User: A threonine on the target's helical face is ringed by an arginine, a leucine and a tyrosine from my starting design, a 79-residue minibinder. The target is a pectinesterase inhibitor domain-containing protein from Pentapetalae.

Target sequence: MATGARSFMSLLFILFAWLHTIDLCQSASVNENSYVQDACSVTQYQDLCVHSLASFSNTAMRSPSKWARAGVSVTIGEAKTVNQYLIRLKNHYYRRLRGRNRVALLDCMETFQDTIDQLHKSLGILRKLSAANFESQMGDLTTFMSAALTDENTCLDGFEGQRGGGAQVNLLKNRVLNATYLTSNALALVNKLATSGLNSLTDP

Starting binder: MTLRERRLIRLGKYLVETYAFSVFAYLRRRRESGSGSLRAVVSAALASPEFEEFFIKSMKKVFPDASDEEIRRVYELLR

Modelled complex:
């Protein structure tokens, strides 16, 4: 009787401790993931947002401005990678392209230079946010991010309905698509900053 | 359509969508459930003289050589 009761109580303690440990682990994992997942909840490409920005969780936490800055910074990196690939295609494959794919490549080279410029202007604003200029800064930030996305999709549209170009054009299209996804996510983070930052940058 | 015209129209669409999304998120944060849809917010924005002024100013920041007439044509296409 006493031996059976102690064994039963020990099993209950072990089970309770095990269940409590599982809850704590899930809680801690959810909290760390919840910063980036909460930030990314406003984006269209949430898996990409989480994977591209997860390393910023312990720095950005719940700060809309730091998440927007992280999003734009990652997007600049991808846009520069696309621009390097465009230059290589122009130098090595241009004469092998036919028809509208040649025009589309030249259009992409022009528009992606503008994309990178607009993204840099956006990052510059995000690094110099002020309460006094916040409304004007959000207007400019929204405009420049929208222009970057415009030029990326204009590049991509130039290749739509075209045949040929082979693996190199398909690789370009996939890289430009990825850049549009990152830019769209960054713009969503900027929009969250614009709608919530007024309250966080000024006294309640 | 020319490259320039495609860029003007696409930028115009994105400015409207971005603005409307910001307004929609603001209304939701204030717990105003009557906003309905993003389409309704877009329609209200396009009817606003304040948004039209912002739209023209913003388009000119990206396209400084665009005329007011050119930009208003894009605006009317989006209504």
């Amino acid at each position: 009787m006493a031996t059976g009761a102690r064994s039963f109580m020990s099993l209950l303690f072990i089970l309770f401790a095990w269940l409590h440990t599982i809850d704590l682990c899930q809680s801690a994992s959810v909290n760390e993931n919840s910063y980036v997942q909460d930030a990314c909840s406003v984006t269209q490409y949430q898996d990409l947002c989480v994977h591209s920005l997860a390393s910023f969780s312990n720095t950005a936490m719940r700060s809309p401005s730091k998440w927007a800055r992280a999003g734009v910074s990652v997007t600049i990196g991808e846009a520069k990678t696309v621009n390097q690939y465009l230059i290589r295609l122009k130098n090595h494959y241009y004469r092998r392209l036919r028809g509208r794919n040649r025009v589309a490549l030249l259009d992409c080279m022009e528009t992606f230079q503008d994309t990178i410029d607009q993204l840099h202007k956006s990052l510059g604003i995000l690094r110099k946010l002020s309460a006094a200029n916040f409304e004007s800064q959000m207007g400019d930030l929204t405009t420049f991010m929208s222009a970057a996305l415009t030029d990326e999709n204009t590049c991509l549209d130039g290749f739509e309905g075209q045949r040929g170009g082979g693996a190199q054009v398909n690789l370009l299209k996939n890289r430009v698509l990825n850049a549009t996804y990152l830019t769209s996510n960054a713009l969503a983070l900027v929009n969250k900053l614009a709608t919530s930052g007024l309250n966080s940058l000024t006294d309640p | 359509m020319t490259l320039r015209e495609r860029r003007l129209i696409r930028l115009g669409k994105y400015l409207v969508e971005t603005y409307a999304f910001s307004v929609f998120a603001y209304l939701r944060r204030r717990r105003e459930s009557g906003s309905g849809s993003l389409r309704a917010v877009v329609s209200a924005a396009l009817a606003s003289p304040e948004f039209e002024e912002f739209f023209i100013k913003s388009m000119k920041k990206v396209f400084p050589d665009a005329s007011d007439e050119e930009i208003r044509r894009v605006y009317e296409l989006l209504r």

How do they fit together?

Expert: That threonine is target T150, met by R10, L11 and Y14 on binder helix 1. This helix supplies most of the interface, with helix 3 alongside. All structures and binding effects here are computed, not measured, and may be mistaken. Each round is compared with the template, the best design so far.

User: Does the K61→Y variant bind less or more avidly than the starting template?

Expert: Less avidly, by prediction. K61, on binder helix 3, forms a salt bridge with target D140. Tyrosine rests against D140 and F144 but has no charge, so the added packing apparently cannot replace the ion pair.

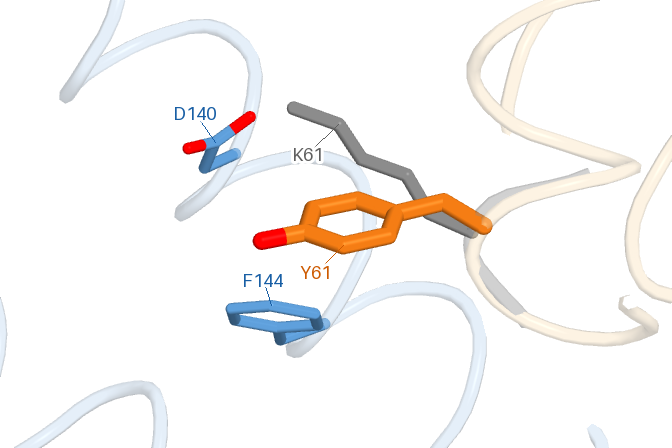
K61→Y beside target D140 and F144, with the old side chain gray, the new one orange and target residues blue. Dashes in these pictures mark polar contacts in a single prediction; the text counts only contacts that most of the models share.

User: Hypothetically, would T2→S/T18→A make binding worse or better?

Expert: Better, in the model, and this becomes the template. Binder position 2, in a loop, has no stable contact either way. On helix 1, T18 lies against target T142 and L187 and hydrogen-bonds to S146, whereas alanine only grazes that patch. The contacts don't explain the gain, and neither mutation can take sole credit.

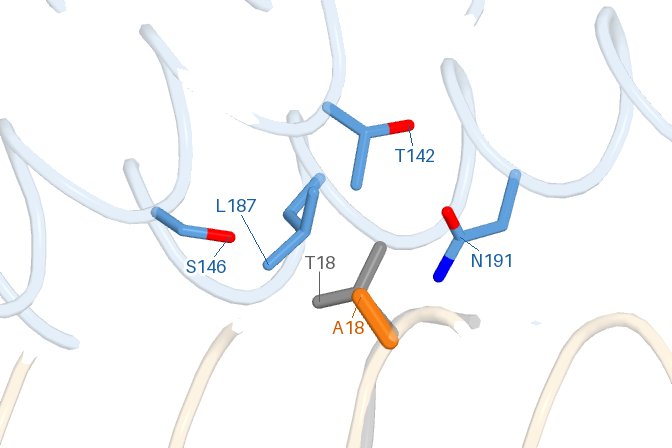
T18→A near target T142, S146, L187 and N191.

User: Should R7→Q/R10→P bind worse than the template?

Expert: Yes, far worse, with no reliable bound arrangement predicted. In the template, binder R7 pairs with target D114 and D151, and R10 with D157. The mutations remove those positive charges, and proline probably disrupts helix 1 as well.

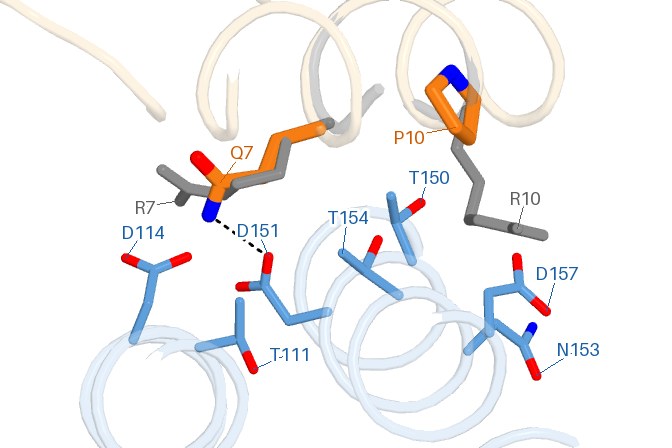
R7→Q/R10→P with target residues including D114, D151 and D157.

User: Say what S22→L/R29→E does to the interaction.

Expert: It tightens the predicted interaction, and both mutations are carried forward. On helix 1, S22 only brushes target T195, while leucine settles against N191. R29's hydrogen bond to the T195 backbone gives way to a glancing contact, and binder L11 loses its backbone hydrogen bond to target T150. Leucine's packing may outweigh these losses, though its effect isn't isolated.

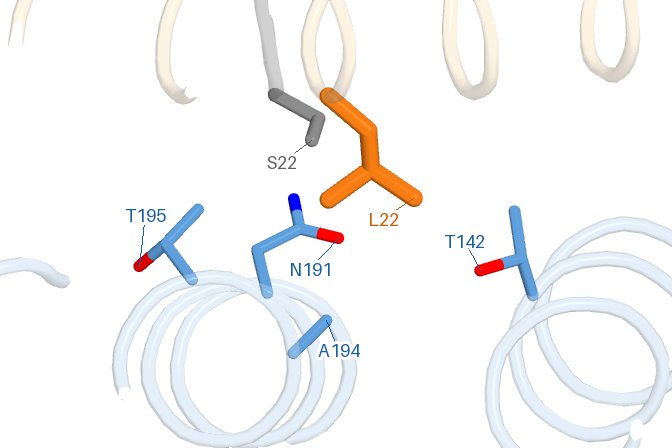
S22→L beside target T142, N191, A194 and T195.

User: Does E29→T/V62→H bind less or more avidly?

Expert: Far less avidly, as computed. Binder position 29 loses its light touch on target T195. On helix 3, V62 sits against target A147; histidine keeps that contact and hydrogen-bonds to D114 and Q118, but the binder shifts. The larger ring may not fit the original arrangement.

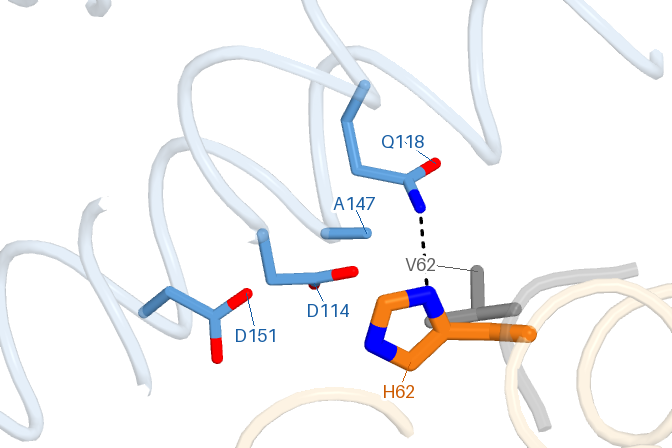
V62→H near target D114, Q118 and A147, with the old binder laid onto the new pose.

User: Would Y19→R/E29→L make binding worse or better?

Expert: Far worse, according to the prediction, which cannot place the binder with confidence. Binder Y19 has no lasting target contact and E29 only skims target T195, so lost contacts explain little. Tyrosine might instead support the binder's own fold.

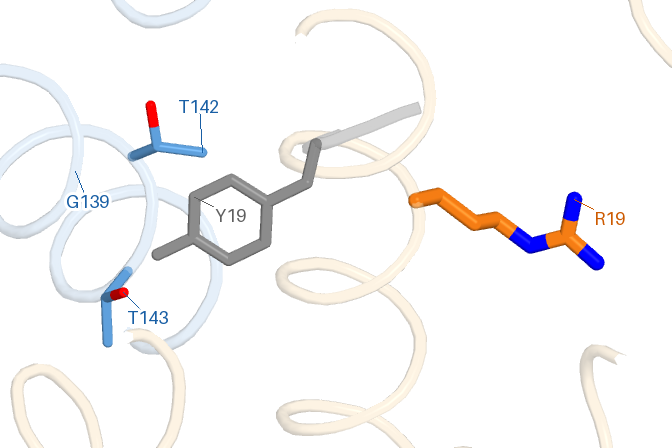
Y19→R near target G139, T142 and T143, with the variant laid onto the earlier design's pose.

User: In deciding what to keep, should I expect R6→K/R7→K to bind worse?

Expert: Yes, it is predicted to be worse than the template. Binder K7 retains the salt bridges to target D114 and D151 and adds packing, but K6 loses the bridge to D107. Charge is conserved, so arginine's longer reach and broader charged group may matter here.

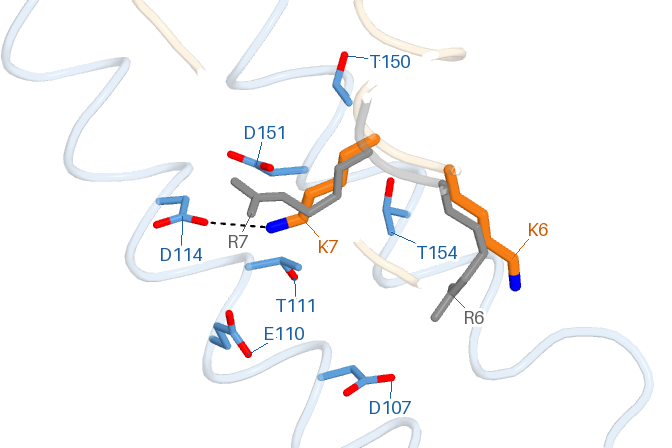
R6→K/R7→K with target residues including D107, D114 and D151.

User: What does L3→K/L22→I do to the interaction?

Expert: It loosens it in the model. Binder L3 lies against target D107 and T111. Lysine instead pairs with D107 and E110, while binder R6 loses its own bridge to D107, suggesting competition for that acid. Further along helix 1, I22 keeps target N191 and adds A194. Either mutation could be responsible.

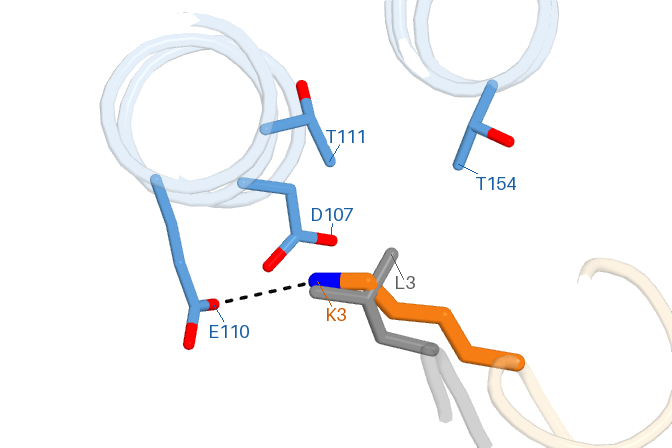
L3→K beside target D107, E110, T111 and T154.

User: Is L11→P a less or more avid binder than the template?

Expert: Far less avid by prediction, with no convincing placement on the target. Binder L11 nestles against target S146, A147 and T150 at the center of the site. Proline removes that hydrophobic side chain and lacks the backbone NH a helix needs, so it probably distorts helix 1.

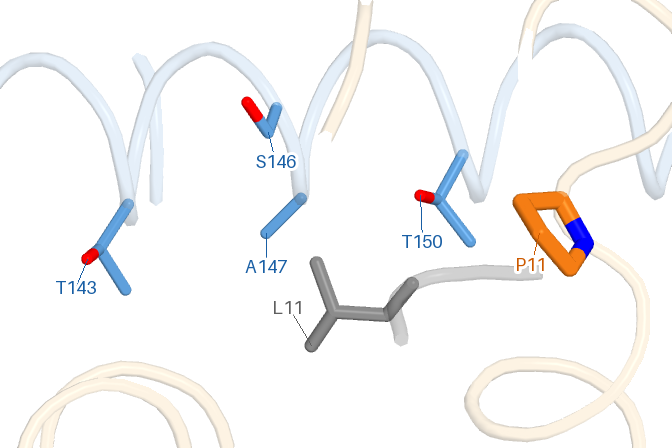
L11→P near target S146, A147 and T150, with the variant laid onto the earlier design's pose.

User: Suppose the binder carries R10→Q/Y19→N. Worse or better?

Expert: Predicted binding is far worse. Binder Q10 still touches target T150 but gives up arginine's salt bridge to D157, hydrogen bond to T154 and packing against N153. Binder N19 scarcely reaches target T142. The cost could come from either the lost arginine or the lost aromatic ring.

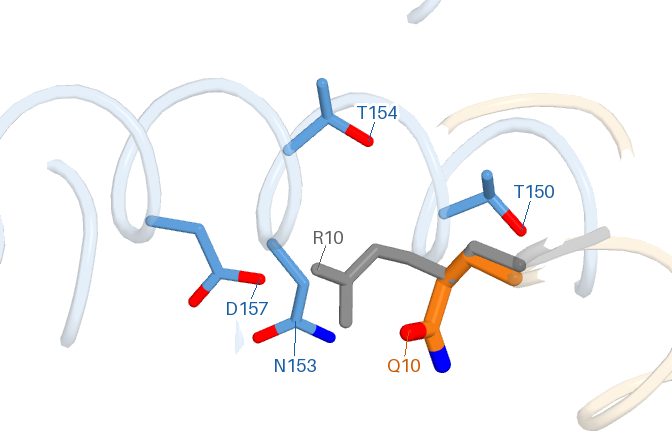
R10→Q beside target T150, N153, T154 and D157.

User: Should Y19→A alone bind worse than the template?

Expert: Yes, it is expected to. Neither side chain holds a steady contact with the target, so the interface offers no explanation. Every replacement of binder Y19 so far accompanies a loss, which fits a role in bracing the binder itself.

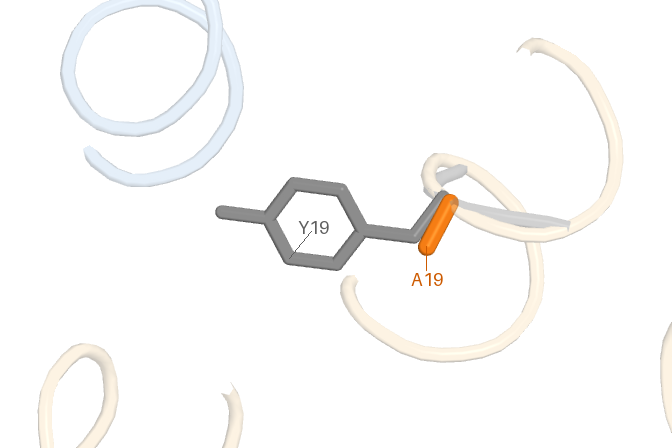
Y19→A, with the old binder laid onto the new pose and no target residue close enough to draw.

User: Say what Y14→N does to the interaction.

Expert: It tightens the modelled interaction, and N14 joins the template. On helix 1, tyrosine leans on target L149 and T150 and hydrogen-bonds to N153. Asparagine gives up that packing but hydrogen-bonds to both T150 and N153, so a compact amide seems to suit this polar spot. Nearby, binder L15 moves from target T143 to S146.

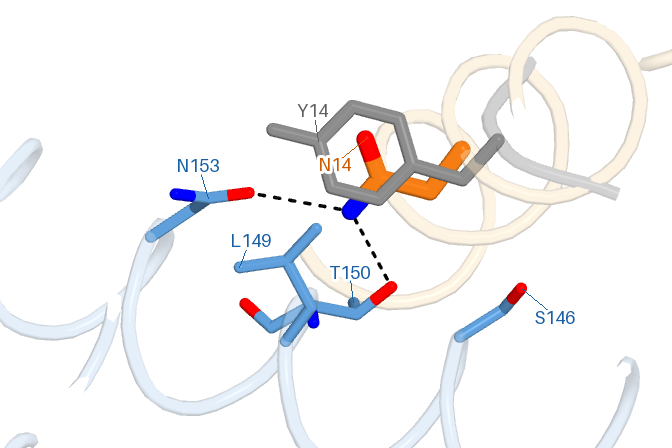
Y14→N among target S146, L149, T150 and N153.

User: Does R10→Q by itself bind less or more avidly?

Expert: About equally avidly, by prediction, so the template keeps R10. Glutamine preserves the packing against target T150 and N153 while losing the D157 salt bridge, which looks dispensable here. That points toward Y19→N in the earlier pairing, although the template has since changed.

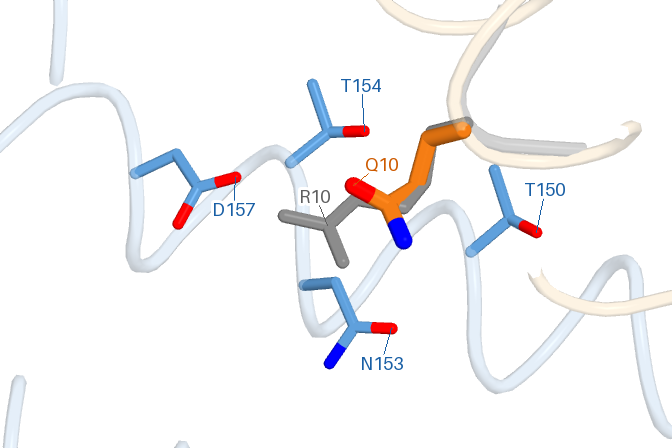
R10→Q with target T150, N153, T154 and D157.

User: Would N14→L/L22→R make the binder worse or better?

Expert: Far worse, as modelled. Binder L14 contacts target S146, L149 and T150 but cannot make asparagine's hydrogen bonds. R22 trades leucine's contact with target N191 for a hydrogen bond to T142 and packing against A194, and binder Y26 comes off target T195. Both positions plausibly contribute.

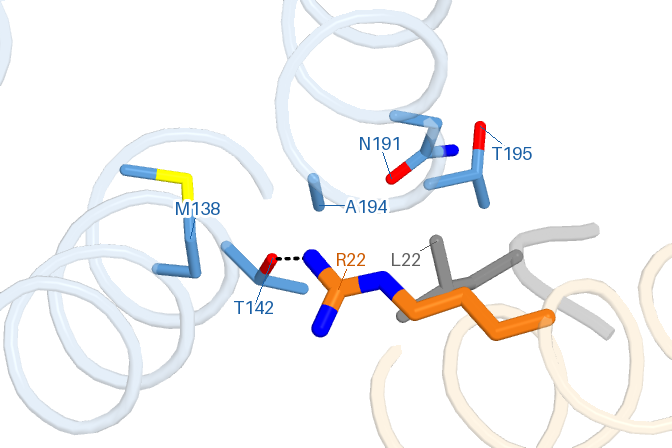
L22→R near target T142, N191, A194 and T195.

User: Should G34→E/R72→K bind worse than the template?

Expert: No, predicted binding is about the same, and the template stays. Binder positions 34, in a loop, and 72, on helix 4, make no persistent target contact before or after, which probably explains the tolerance.

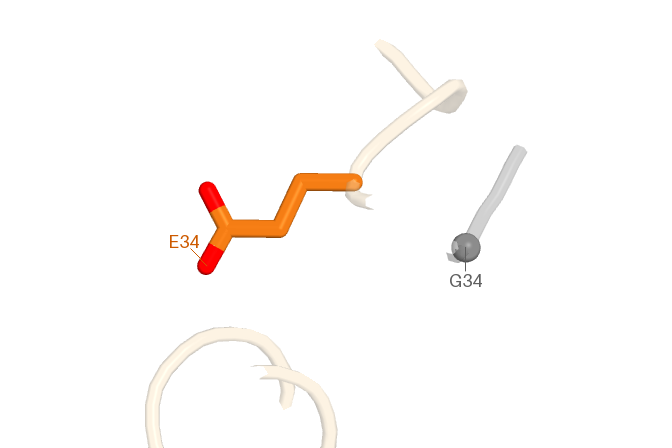
G34→E, with no target residue near enough to draw.

User: What does A18→G/F54→I do to the interaction?

Expert: Nothing notable; the computed interaction holds, and neither mutation is kept. Glycine, like alanine, hardly meets the target. On helix 3, isoleucine loses F54's contacts with target G139 and T142. The binder shifts, bringing its L15, Y19 and K61 against target T143, T142 and D140 respectively, which may compensate.

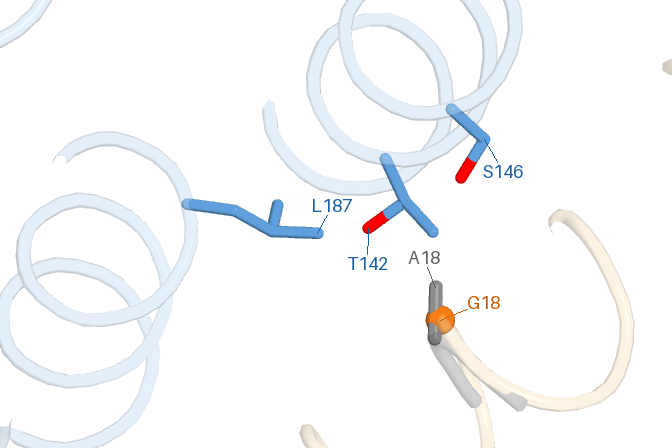
A18→G beside target T142, S146 and L187.

User: Does L15→I/L22→A bind less or more avidly?

Expert: Less avidly, in the prediction. Binder L15 rests on target S146, which isoleucine only just reaches. A22 still meets target N191, though with a smaller side chain, while binder E29 and F54 lose their packing against target T195 and T142. Looser packing is a plausible cause, but the mutations aren't separated.

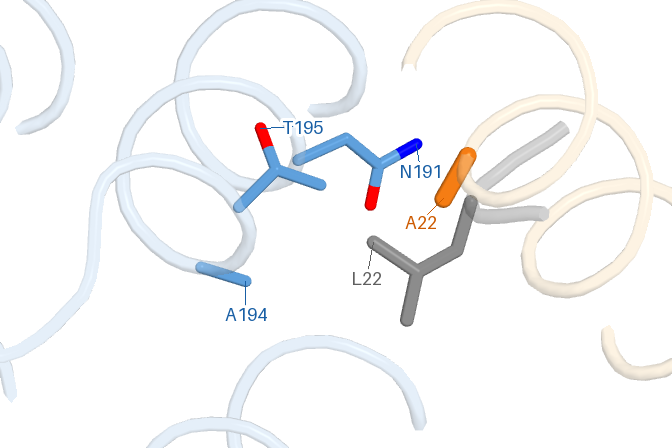
L22→A beside target N191, A194 and T195.

User: Which design is best overall?

Expert: The one carrying T2→S/Y14→N/T18→A/S22→L/R29→E. It is predicted to bind far better than the start, with a confidently modelled interface.

Final binder: MSLRERRLIRLGKNLVEAYAFLVFAYLRERRESGSGSLRAVVSAALASPEFEEFFIKSMKKVFPDASDEEIRRVYELLR

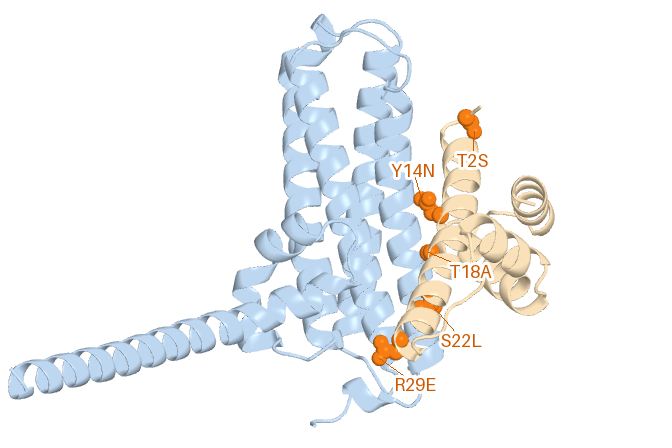
The whole final complex, with the target pale blue, the binder pale orange and side chains that differ from the start as orange spheres.

User: What does this target want from a binder?

Expert: The predictions favor a helix whose chemistry changes along its length. At its start, binder R6 and R7 meet the target's acidic D107, D114 and D151, with L3 packing beside them. In the middle, they favor leucines at 11 and 15 against the surface around target S146, and a small amide at 14 bonding to T150 and N153, the only gain traced to a single mutation. Further along, leucine appears preferred at 22 against target N191, although it never changes alone, while binder Y26 meets target A194 and T195, and E29 pairs with K192.

On helix 3, they favor a positive charge at 61 for target D140 and probably a compact side chain at 62 against A147, with binder S58 hydrogen-bonding to target T143. Binder Y19 is worth keeping despite having no steady target contact, whereas position 10 tolerates glutamine in the final design and position 18 can be small.

The predictions argue against proline in helix 1 and, less directly because those mutations come in pairs, against lysines at 3 and 6, arginine at 22 and histidine at 62. Extra contacts alone are a poor guide, since several variants gain them and still have weaker predicted binding.